# A nanobody against an archaeal KaiC-like domain

An isoleucine on one of the target's helices was the most crowded spot in this site, surrounded by side chains from the nanobody's CDR2. The target was a KaiC-like domain-containing protein from Archaea, and the binder a single antibody domain (VHH).

Target sequence: MSDELPSLPPLPSLPPRLHLAVAGSVGGTTMALQYARETILAGGRVIWAAEMMPDAGRFGQLFAEVDLIHSSRFHAMEIGTDMERGIGSVIEASKFLPGVELVVIDDWAPGPGKTSESSITAIGSLLEIENIDEGKFKVVLISKSYESPTAADSTIVRVHDRLEAMGCDTWLLSRFDERLDGRLLETPVGEIELGLGVRGFS

Starting binder: QVQLVETGGGLVQPGGSLKLSCAASGSVSSITAMGWYRQAPGKQRELVATMDTKGSIDSEDSVKGRFTISRDNAKNTVYLQMNSLKPEDTAVYYCNAHRGYPGFKDYWGQGTQVTVSS

The two are predicted to dock like this:
Amino acid sequence: MSDELPSLPPLPSLPPRLHLAVAGSVGGTTMALQYARETILAGGRVIWAAEMMPDAGRFGQLFAEVDLIHSSRFHAMEIGTDMERGIGSVIEASKFLPGVELVVIDDWAPGPGKTSESSITAIGSLLEIENIDEGKFKVVLISKSYESPTAADSTIVRVHDRLEAMGCDTWLLSRFDERLDGRLLETPVGEIELGLGVRGFS
Amino acid sequence: QVQLVETGGGLVQPGGSLKLSCAASGSVSSITAMGWYRQAPGKQRELVATMDTKGSIDSEDSVKGRFTISRDNAKNTVYLQMNSLKPEDTAVYYCNAHRGYPGFKDYWGQGTQVTVSS
């Protein structure tokens, strides 16, 4: 495929299984949309599953230079509050659509309180789909992190230990210092300082 | 909502031709691409060809030169002209309509059987 479109700002390569934890409204959906944009421009397909679709203005900003034929590789699925059924539908769609290379579950653990065992089991089924270990198929789970009620300055990542046992890498995205647009991405291999603007992260 | 109706499938000899048609109705003004996918027994579904409203085409290499996708935008109808048909083209052919930004959504037809057999 000829790549006549401008490249997105450099973000690190996605691991096969990613849990992207976000501290507040810092742009986790935007980051995942940038990866989705790169995937469709490279010829892959994306399944984006969420209860609520991303903001239309943000879509327009990120996809402004993506032609209609490439954007037809972006497949949105509205999932309800029943995460088990929603994930089942995503798994079916990933088998149904040819060439799916990225699945995003946006806000996979919504609301306060404990994540249900059925939701965690369903996520486990998604993370065991064939082709993930061959590098052709990647999963991004987005969730909110929050501050520990009992330990100062510590962040709690939802279901962290269980997802790591299932093979997920964990990234934490947060605000960075004095700049309104400054962001910090913490990964297992290091920290990356980013700016968040109208065209996404740079 | 969008409803898709496929027609034109059937039984044909190798080397023959068929023309598939898919008409979209309902909330069609937001459709940005329409196309065809196929699924043979025991195989995964695969793209055949997709065309956006500006005429850009994405198609699988194995059908290039033999299959031609076209659209009638006024009728919200997509066609697939299939020439030089081979037994490996035997499959259920599904119409797809894609709503692009904003509000991305896919619609699928019920499928039409194409059988290429001597």
């Amino acid at each position: 495929m000829s790549d006549e479109l401008p490249s997105l700002p450099p973000l690190p390569s996605l691991p096969p299984r990613l849990h992207l934890a976000v501290a507040g409204s810092v742009g986790g959906t935007t980051m995942a949309l940038q990866y989705a944009r790169e995937t469709i421009l490279a010829g892959g397909r994306v399944i984006w599953a969420a209860e609520m679709m991303p903001d239309a203005g943000r879509f327009g900003q990120l996809f402004a230079e993506v032609d209609l034929i490439h954007s037809s590789r972006f497949h949105a699925m509205e999932i309800g509050t029943d995460m088990e059924r929603g994930i089942g539908s995503v798994i079916e769609a990933s088998k149904f659509l040819p060439g799916v290379e990225l699945v995003v579950i946006d806000d996979w653990a919504p609301g306060p309180g404990k994540t249900s065992e059925s939701s965690i089991t369903a996520i486990g089924s998604l993370l065991e789909i064939e082709n993930i270990d061959e590098g052709k198929f990647k999963v991004v789970l987005i969730s909110k992190s929050y501050e520990s009620p009992t330990a100062a300055d510590s962040t709690i990542v939802r279901v962290h230990d269980r997802l790591e046992a299932m093979g997920c890498d964990t990234w934490l995205l947060s605000r960075f210092d004095e700049r309104l647009d400054g962001r910090l991405l913490e990964t297992p291999v290091g920290e990356i300082e980013l700016g968040l603007g109208v065209r996404g992260f740079s | 909502q969008v409803q898709l109706v496929e027609t034109g499938g059937g039984l044909v000899q190798p080397g023959g031709s068929l023309k598939l048609s898919c008409a979209a109705s309902g909330s069609v003004s937001s459709i940005t691409a329409m196309g065809w996918y196929r699924q043979a027994p025991g195989k995964q579904r695969e793209l055949v060809a997709t065309m956006d409203t500006k005429g850009s085409i994405d198609s699988e290499d194995s059908v290039k030169g033999r299959f031609t996708i076209s659209r009638d935008n006024a009728k919200n109808t997509v066609y697939l002209q299939m020439n030089s048909l081979k037994p490996e083209d035997t499959a259920v052919y599904y119409c797809n309509a894609h709503r692009g930004y904003p509000g991305f959504k896919d619609y699928w037809g019920q499928g039409t059987q194409v059988t290429v057999s001597s």

Residues are numbered sequentially along each chain, not by an antibody scheme. All structures and outcomes here were predicted by computation, and none was checked in the laboratory.

That isoleucine, target I69, lay in a helical stretch with L68, S71, S72 and R73, which CDR1 and CDR2 approached. CDR3 reached toward target A56 and F59 and the strand carrying F74 and H75. The binder's framework met target R45, F96, L97 and P98. In each round, a script altered the baseline, the best design up to that point.

## Round 1: T32->I

The substitution T32->I in CDR1 was expected to help. Threonine had rested against target L68 alone, whereas isoleucine also reached S71 and S72. The larger, nonpolar side chain probably covered this helical surface more fully. I32 entered the baseline.

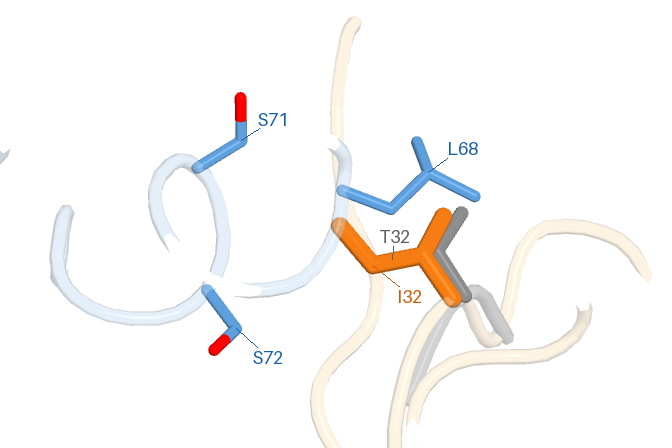
T32->I beside target L68, S71 and S72, with the old side chain gray, the new one orange and the target's residues blue. Each close-up shows one of several predicted models, with close polar atoms joined by dashes; only those that persist from model to model count as bonds in the text.

## Round 2: D58->N

With D58->N in CDR2, the design ranked far worse and no longer had a reliable placement on the target. The aspartate had leaned on target I69 and formed a salt bridge with R73. Asparagine has nearly the same shape but no charge, which suggests that the ion pair mattered. D58 stayed.

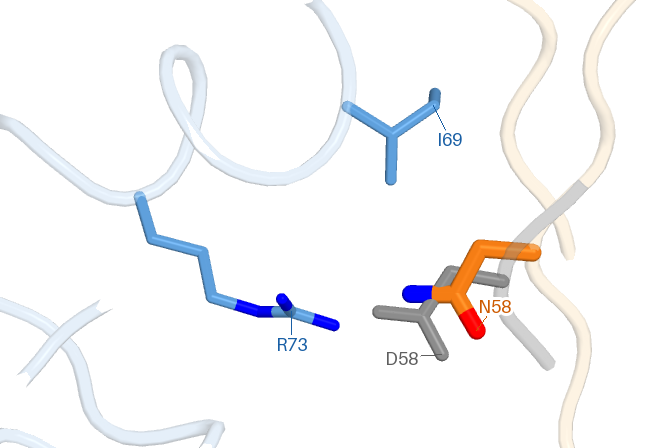
D58->N near target I69 and R73.

## Round 3: D52->N

D52->N, also in CDR2, was expected to reduce affinity sharply, and the binding geometry became uncertain. D52 had touched target L68 and I69 and hydrogen-bonded to the I69 backbone. An amide is a weaker acceptor than a carboxylate, so it may have held that backbone less well. The aspartate was retained.

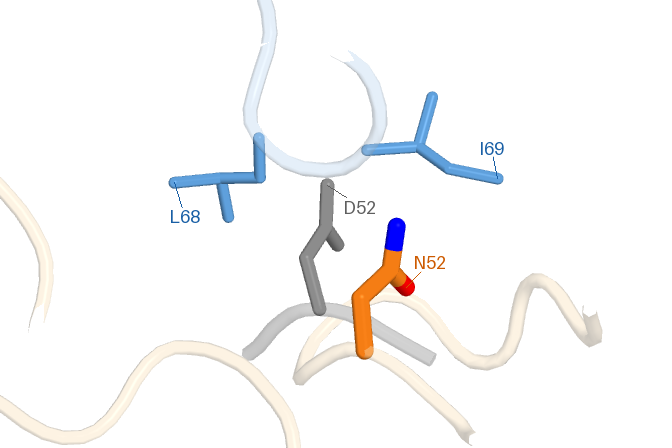
D52->N beside target L68 and I69.

## Round 4: D106->L

The modelled interaction became much weaker with D106->L in CDR3, leaving no dependable complex. D106 had made a hydrogen bond to target H75. Leucine's side chain cannot do so, and it may have left the histidine's polar ring without a partner. The baseline did not change.

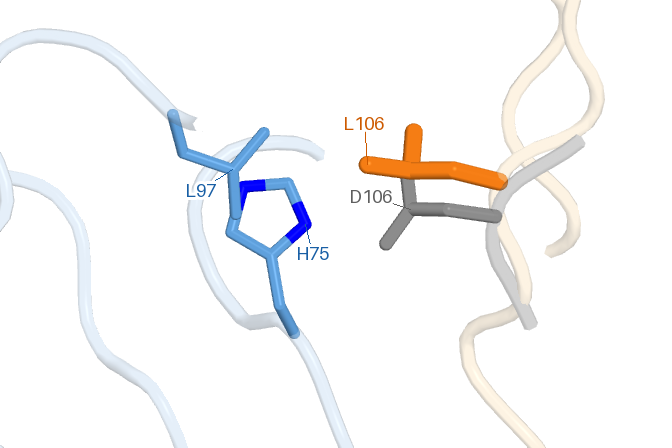
D106->L with target H75 and L97.

## Round 5: T50->F

T50->F in CDR2 was expected to enhance affinity greatly. Threonine had contacted only target I69, while phenylalanine lay against both I69 and S72. Its broad, flat ring plausibly filled space over the helix and buried more of the isoleucine. F50 joined I32 in the baseline.

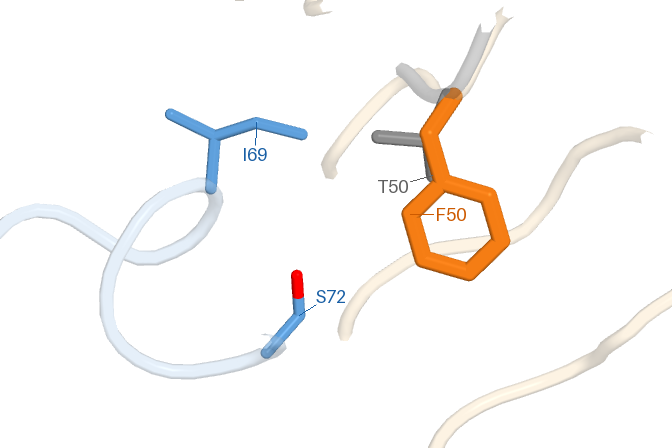
T50->F against target I69 and S72.

## Round 6: A33->P

A33->P in CDR1 ranked far worse, with no convincing docked arrangement. The alanine had only grazed target S72, so lost contact explained little. Proline restricts the backbone and removes its amide hydrogen, which may have disturbed the loop beside I32. The substitution was dropped.

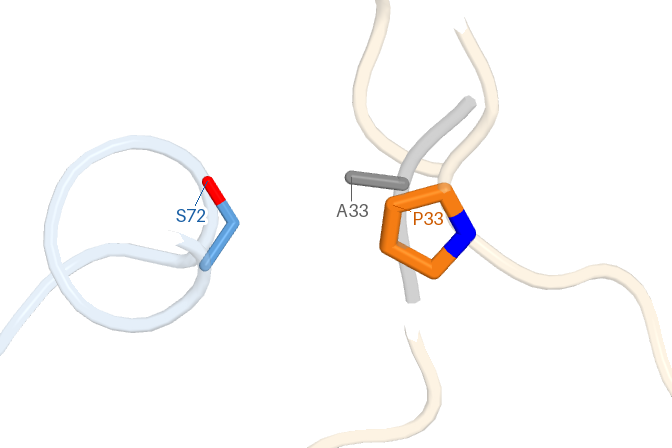
A33->P near target S72.

## Round 7: S56->P

S56->P in CDR2 was expected to hurt badly, and the binder's position became unclear. Serine had sat against target I69, on the loop between binder D52 and D58. A proline here could have reshaped the turn that presented both aspartates. S56 remained.

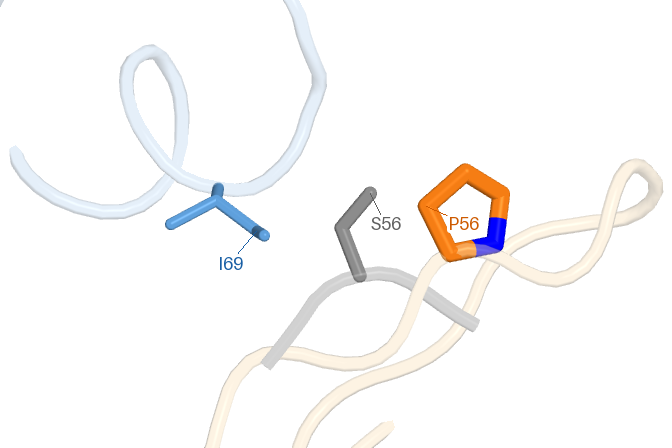
S56->P beside target I69.

## Round 8: I32->S + K54->Y

Combining I32->S in CDR1 with K54->Y in CDR2 made the modelled interaction much weaker, and no trustworthy pose emerged. Both original side chains had touched target L68. Serine offered less nonpolar surface, while tyrosine replaced a flexible, charged chain with a bulky ring. Either could have been responsible, and neither was kept.

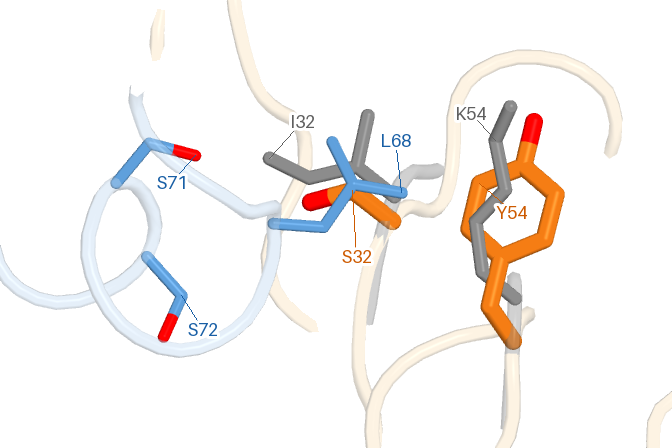
I32->S + K54->Y around target L68, S71 and S72.

## Round 9: F50->I

The design carrying F50->I ranked worse. Where phenylalanine had pressed on target I69 and S72, isoleucine merely brushed them. Binder D52 also lost its hydrogen bond to the I69 backbone, and S56 lost its contact with I69. Hydrophobicity alone seemed insufficient: like the original threonine, isoleucine is branched close to the backbone and lacks the ring's reach. F50 stayed.

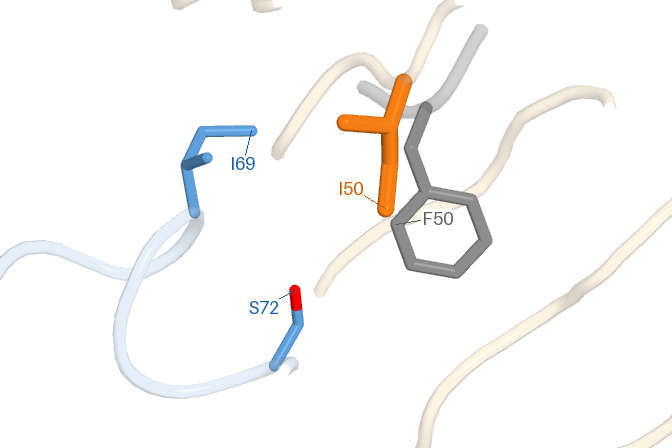
F50->I with target I69 and S72.

## Round 10: F50->W + S56->G

F50->W + S56->G was expected to reduce affinity severely, and the complex could not be modelled with confidence. Binder F50 had covered target I69 and S72, and S56 had also met I69. Tryptophan may have been too large, or glycine may have loosened CDR2, but the pair could not separate these explanations. Both were discarded.

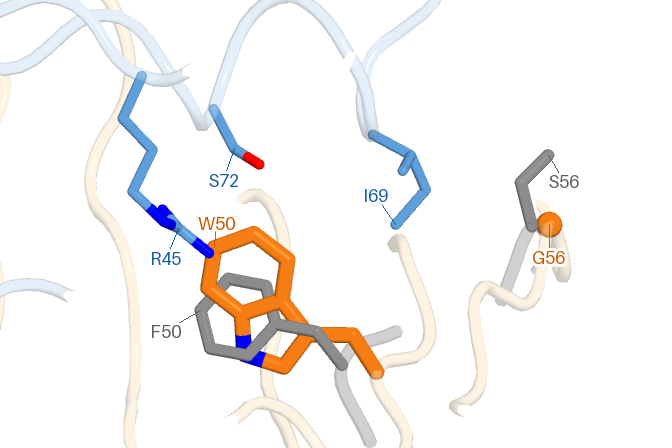
F50->W + S56->G near target R45, I69 and S72.

## Round 11: F50->W + Y101->F

Pairing F50->W with Y101->F in CDR3 also ranked far worse, without a settled binding mode. Y101 had rested on target A56 and F59 and hydrogen-bonded to the backbone of P54 and A56. Phenylalanine lacks the hydroxyl for such bonding. However, W50 had now appeared in two unfavorable designs, making it a suspect as well. The baseline stood.

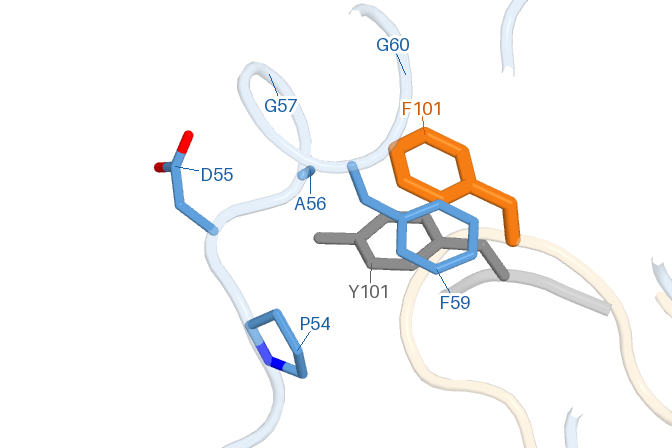
Y101->F beside target P54, A56 and F59.

## Round 12: Y101->A

Y101->A left the ranking essentially unchanged. Alanine kept a contact with target A56 but gave up F59 and the backbone hydrogen bonds, while binder F104 gained a contact with target P54, perhaps compensating. The tyrosine's hydroxyl thus appeared dispensable, pointing toward W50 as the likelier problem in round 11. With no gain, Y101 was retained.

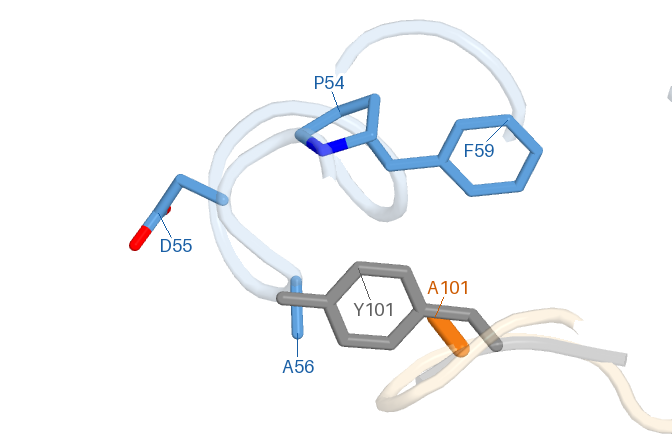
Y101->A with target P54, D55, A56 and F59.

## Round 13: S56->Y + D58->E

S56->Y + D58->E in CDR2 was expected to hurt greatly and yielded no credible placement. Both original residues had touched target I69, and D58 had paired with R73. Glutamate kept the charge but moved it farther out, possibly spoiling that pairing, while tyrosine added considerable bulk. The blame could not be divided, and neither was adopted.

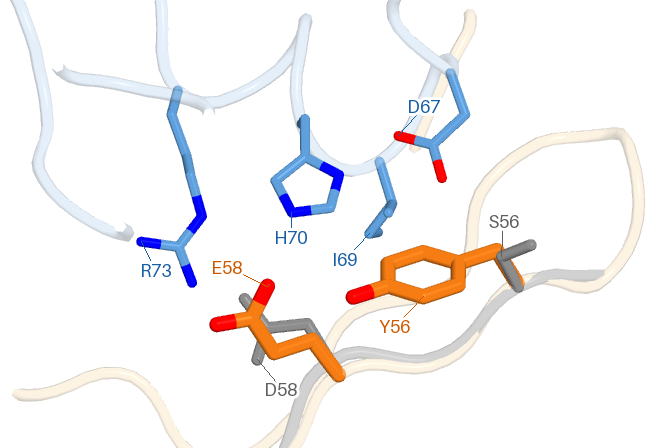
S56->Y + D58->E laid onto the earlier design's pose, near target D67, I69, H70 and R73.

## Round 14: H98->Y + F104->N

The modelled interaction weakened greatly with H98->Y + F104->N in CDR3. Tyrosine preserved the histidine's contact with target S72 and its hydrogen bond to the F74 backbone. It also touched S71 and bonded to its backbone, but lost H75. Asparagine still met target F59 and F74 but no longer reached M53 or A76, and a small polar amide probably suited this nonpolar patch poorly.

Elsewhere, binder Y37 stopped packing against target R45, F50 came away from I69, and D52 lost its bond to the I69 backbone. These distant losses suggested that the whole binder had shifted, through either substitution or both. The pair was rejected.

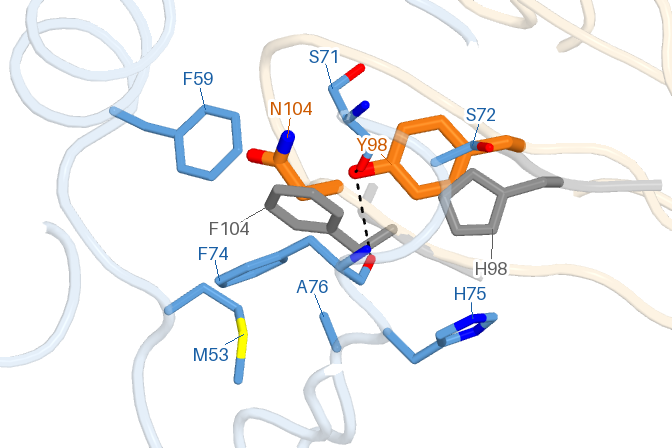
H98->Y + F104->N among target M53, F59, S71, S72, F74, H75 and A76.

## Round 15: M51->I + R99->T

M51->I in CDR2 together with R99->T in CDR3 was expected to enhance affinity. Position 51 only skimmed target I69 before and after, and position 99 had no persistent target contact in either form. Binder F104, however, gained a contact with target H75 and a backbone-to-backbone hydrogen bond with A76. The benefit was probably indirect, perhaps through a better-seated CDR3, and could not be assigned to either substitution. Both entered the baseline.

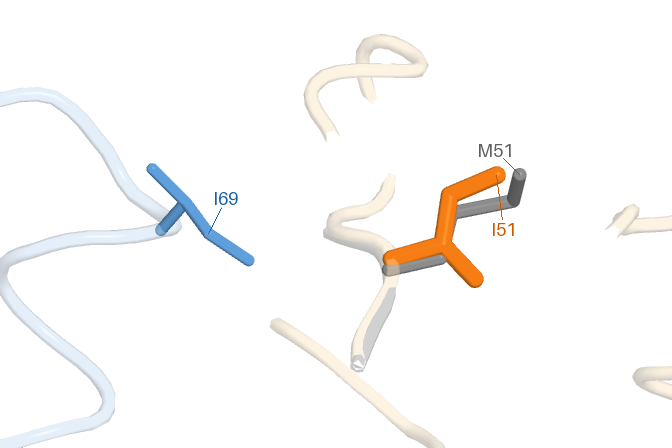
M51->I near target I69.

## Round 16: S56->Y

On its own, S56->Y ranked worse. Tyrosine touched target I69 just as serine had, so the contacts did not explain the decline, although the ring may have crowded CDR2. The loss was milder than in round 13, hinting that D58->E had added to the damage there, though the baselines differed. S56 was kept.

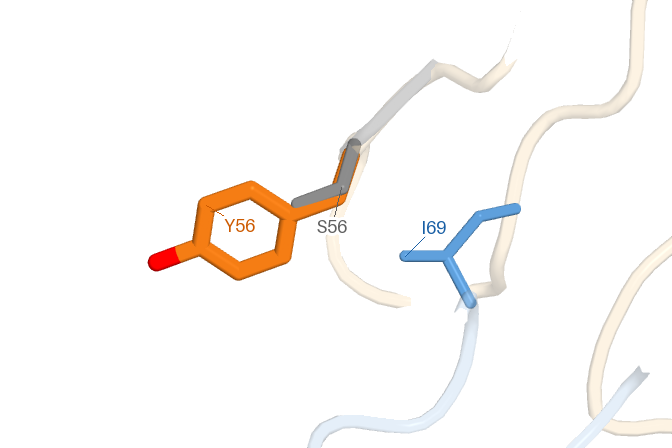
S56->Y against target I69.

## Round 17: Y101->E

Y101->E was expected to reduce affinity substantially. Glutamate made only a glancing contact with target A56, losing F59 and the backbone hydrogen bonds. Binder D106 gained packing against target H75, but F104 lost that residue and I32 lost target S71. Since alanine had been tolerated, the missing ring was an unlikely cause. More plausibly, a negative charge was unwelcome near target D55 and the backbone carbonyls. Y101 stayed.

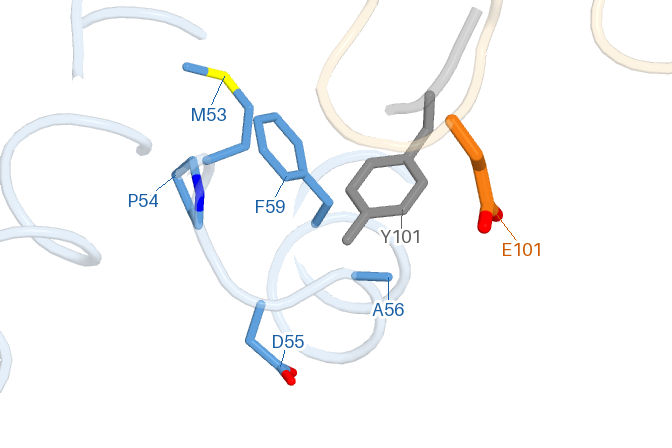
Y101->E near target M53, P54, D55, A56 and F59.

## Round 18: I51->L

I51->L made no appreciable difference to the modelled interaction. Both isomers lay at the very edge of contact with target I69, so the position of the branch probably mattered little to the interface. The baseline kept I51.

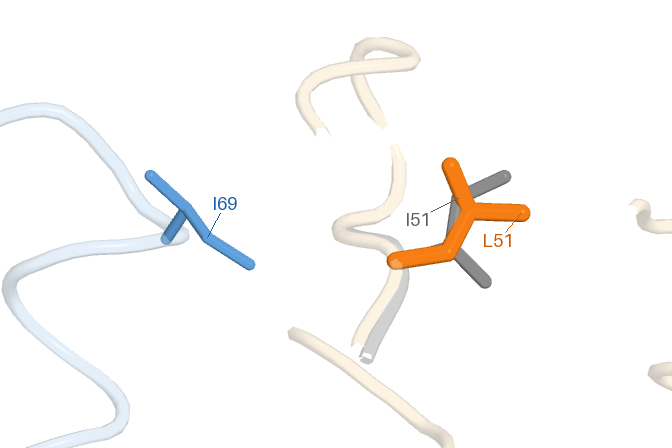
I51->L beside target I69.

## The resulting design

The best design was the baseline set in round 15, carrying T32->I + T50->F + M51->I + R99->T. It ranked far better than the starting nanobody, and its interface was predicted with confidence.

Final binder: QVQLVETGGGLVQPGGSLKLSCAASGSVSSIIAMGWYRQAPGKQRELVAFIDTKGSIDSEDSVKGRFTISRDNAKNTVYLQMNSLKPEDTAVYYCNAHTGYPGFKDYWGQGTQVTVSS

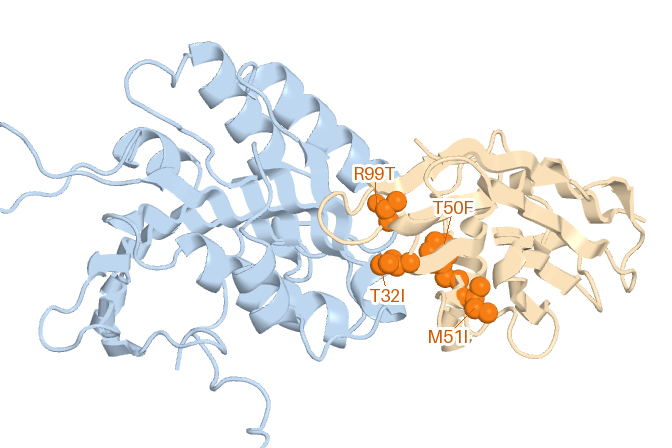
The whole final complex, with the target pale blue, the binder pale orange and the side chains that differ from the start as orange spheres.

## What the predictions favor

The predictions favored close nonpolar coverage of the target helix around L68 and I69, with isoleucine at binder position 32 and especially phenylalanine at 50. Threonine and isoleucine at 50 fared worse, and tryptophan was suspect, though never tried alone. Binder aspartates supplied the polar anchors: D52 for the target's I69 backbone, D58 for R73 and D106 for H75. Serine was preferred at 56.

In CDR3, binder H98 and F104 were best kept against the target's F74–A76 strand and neighboring nonpolar surface, although they were only replaced together. Position 101 accepted tyrosine or alanine, and I51 with T99 appeared to help indirectly. The framework contacts, binder Y37 with target R45 and P98, Q44 with the K95 backbone, and binder R45 and W108 with target F96, went untested.

The changes to avoid, by these predictions, were neutral replacements for the anchoring aspartates, proline at 33 or 56, a bulky ring at 56 and a negative charge at 101.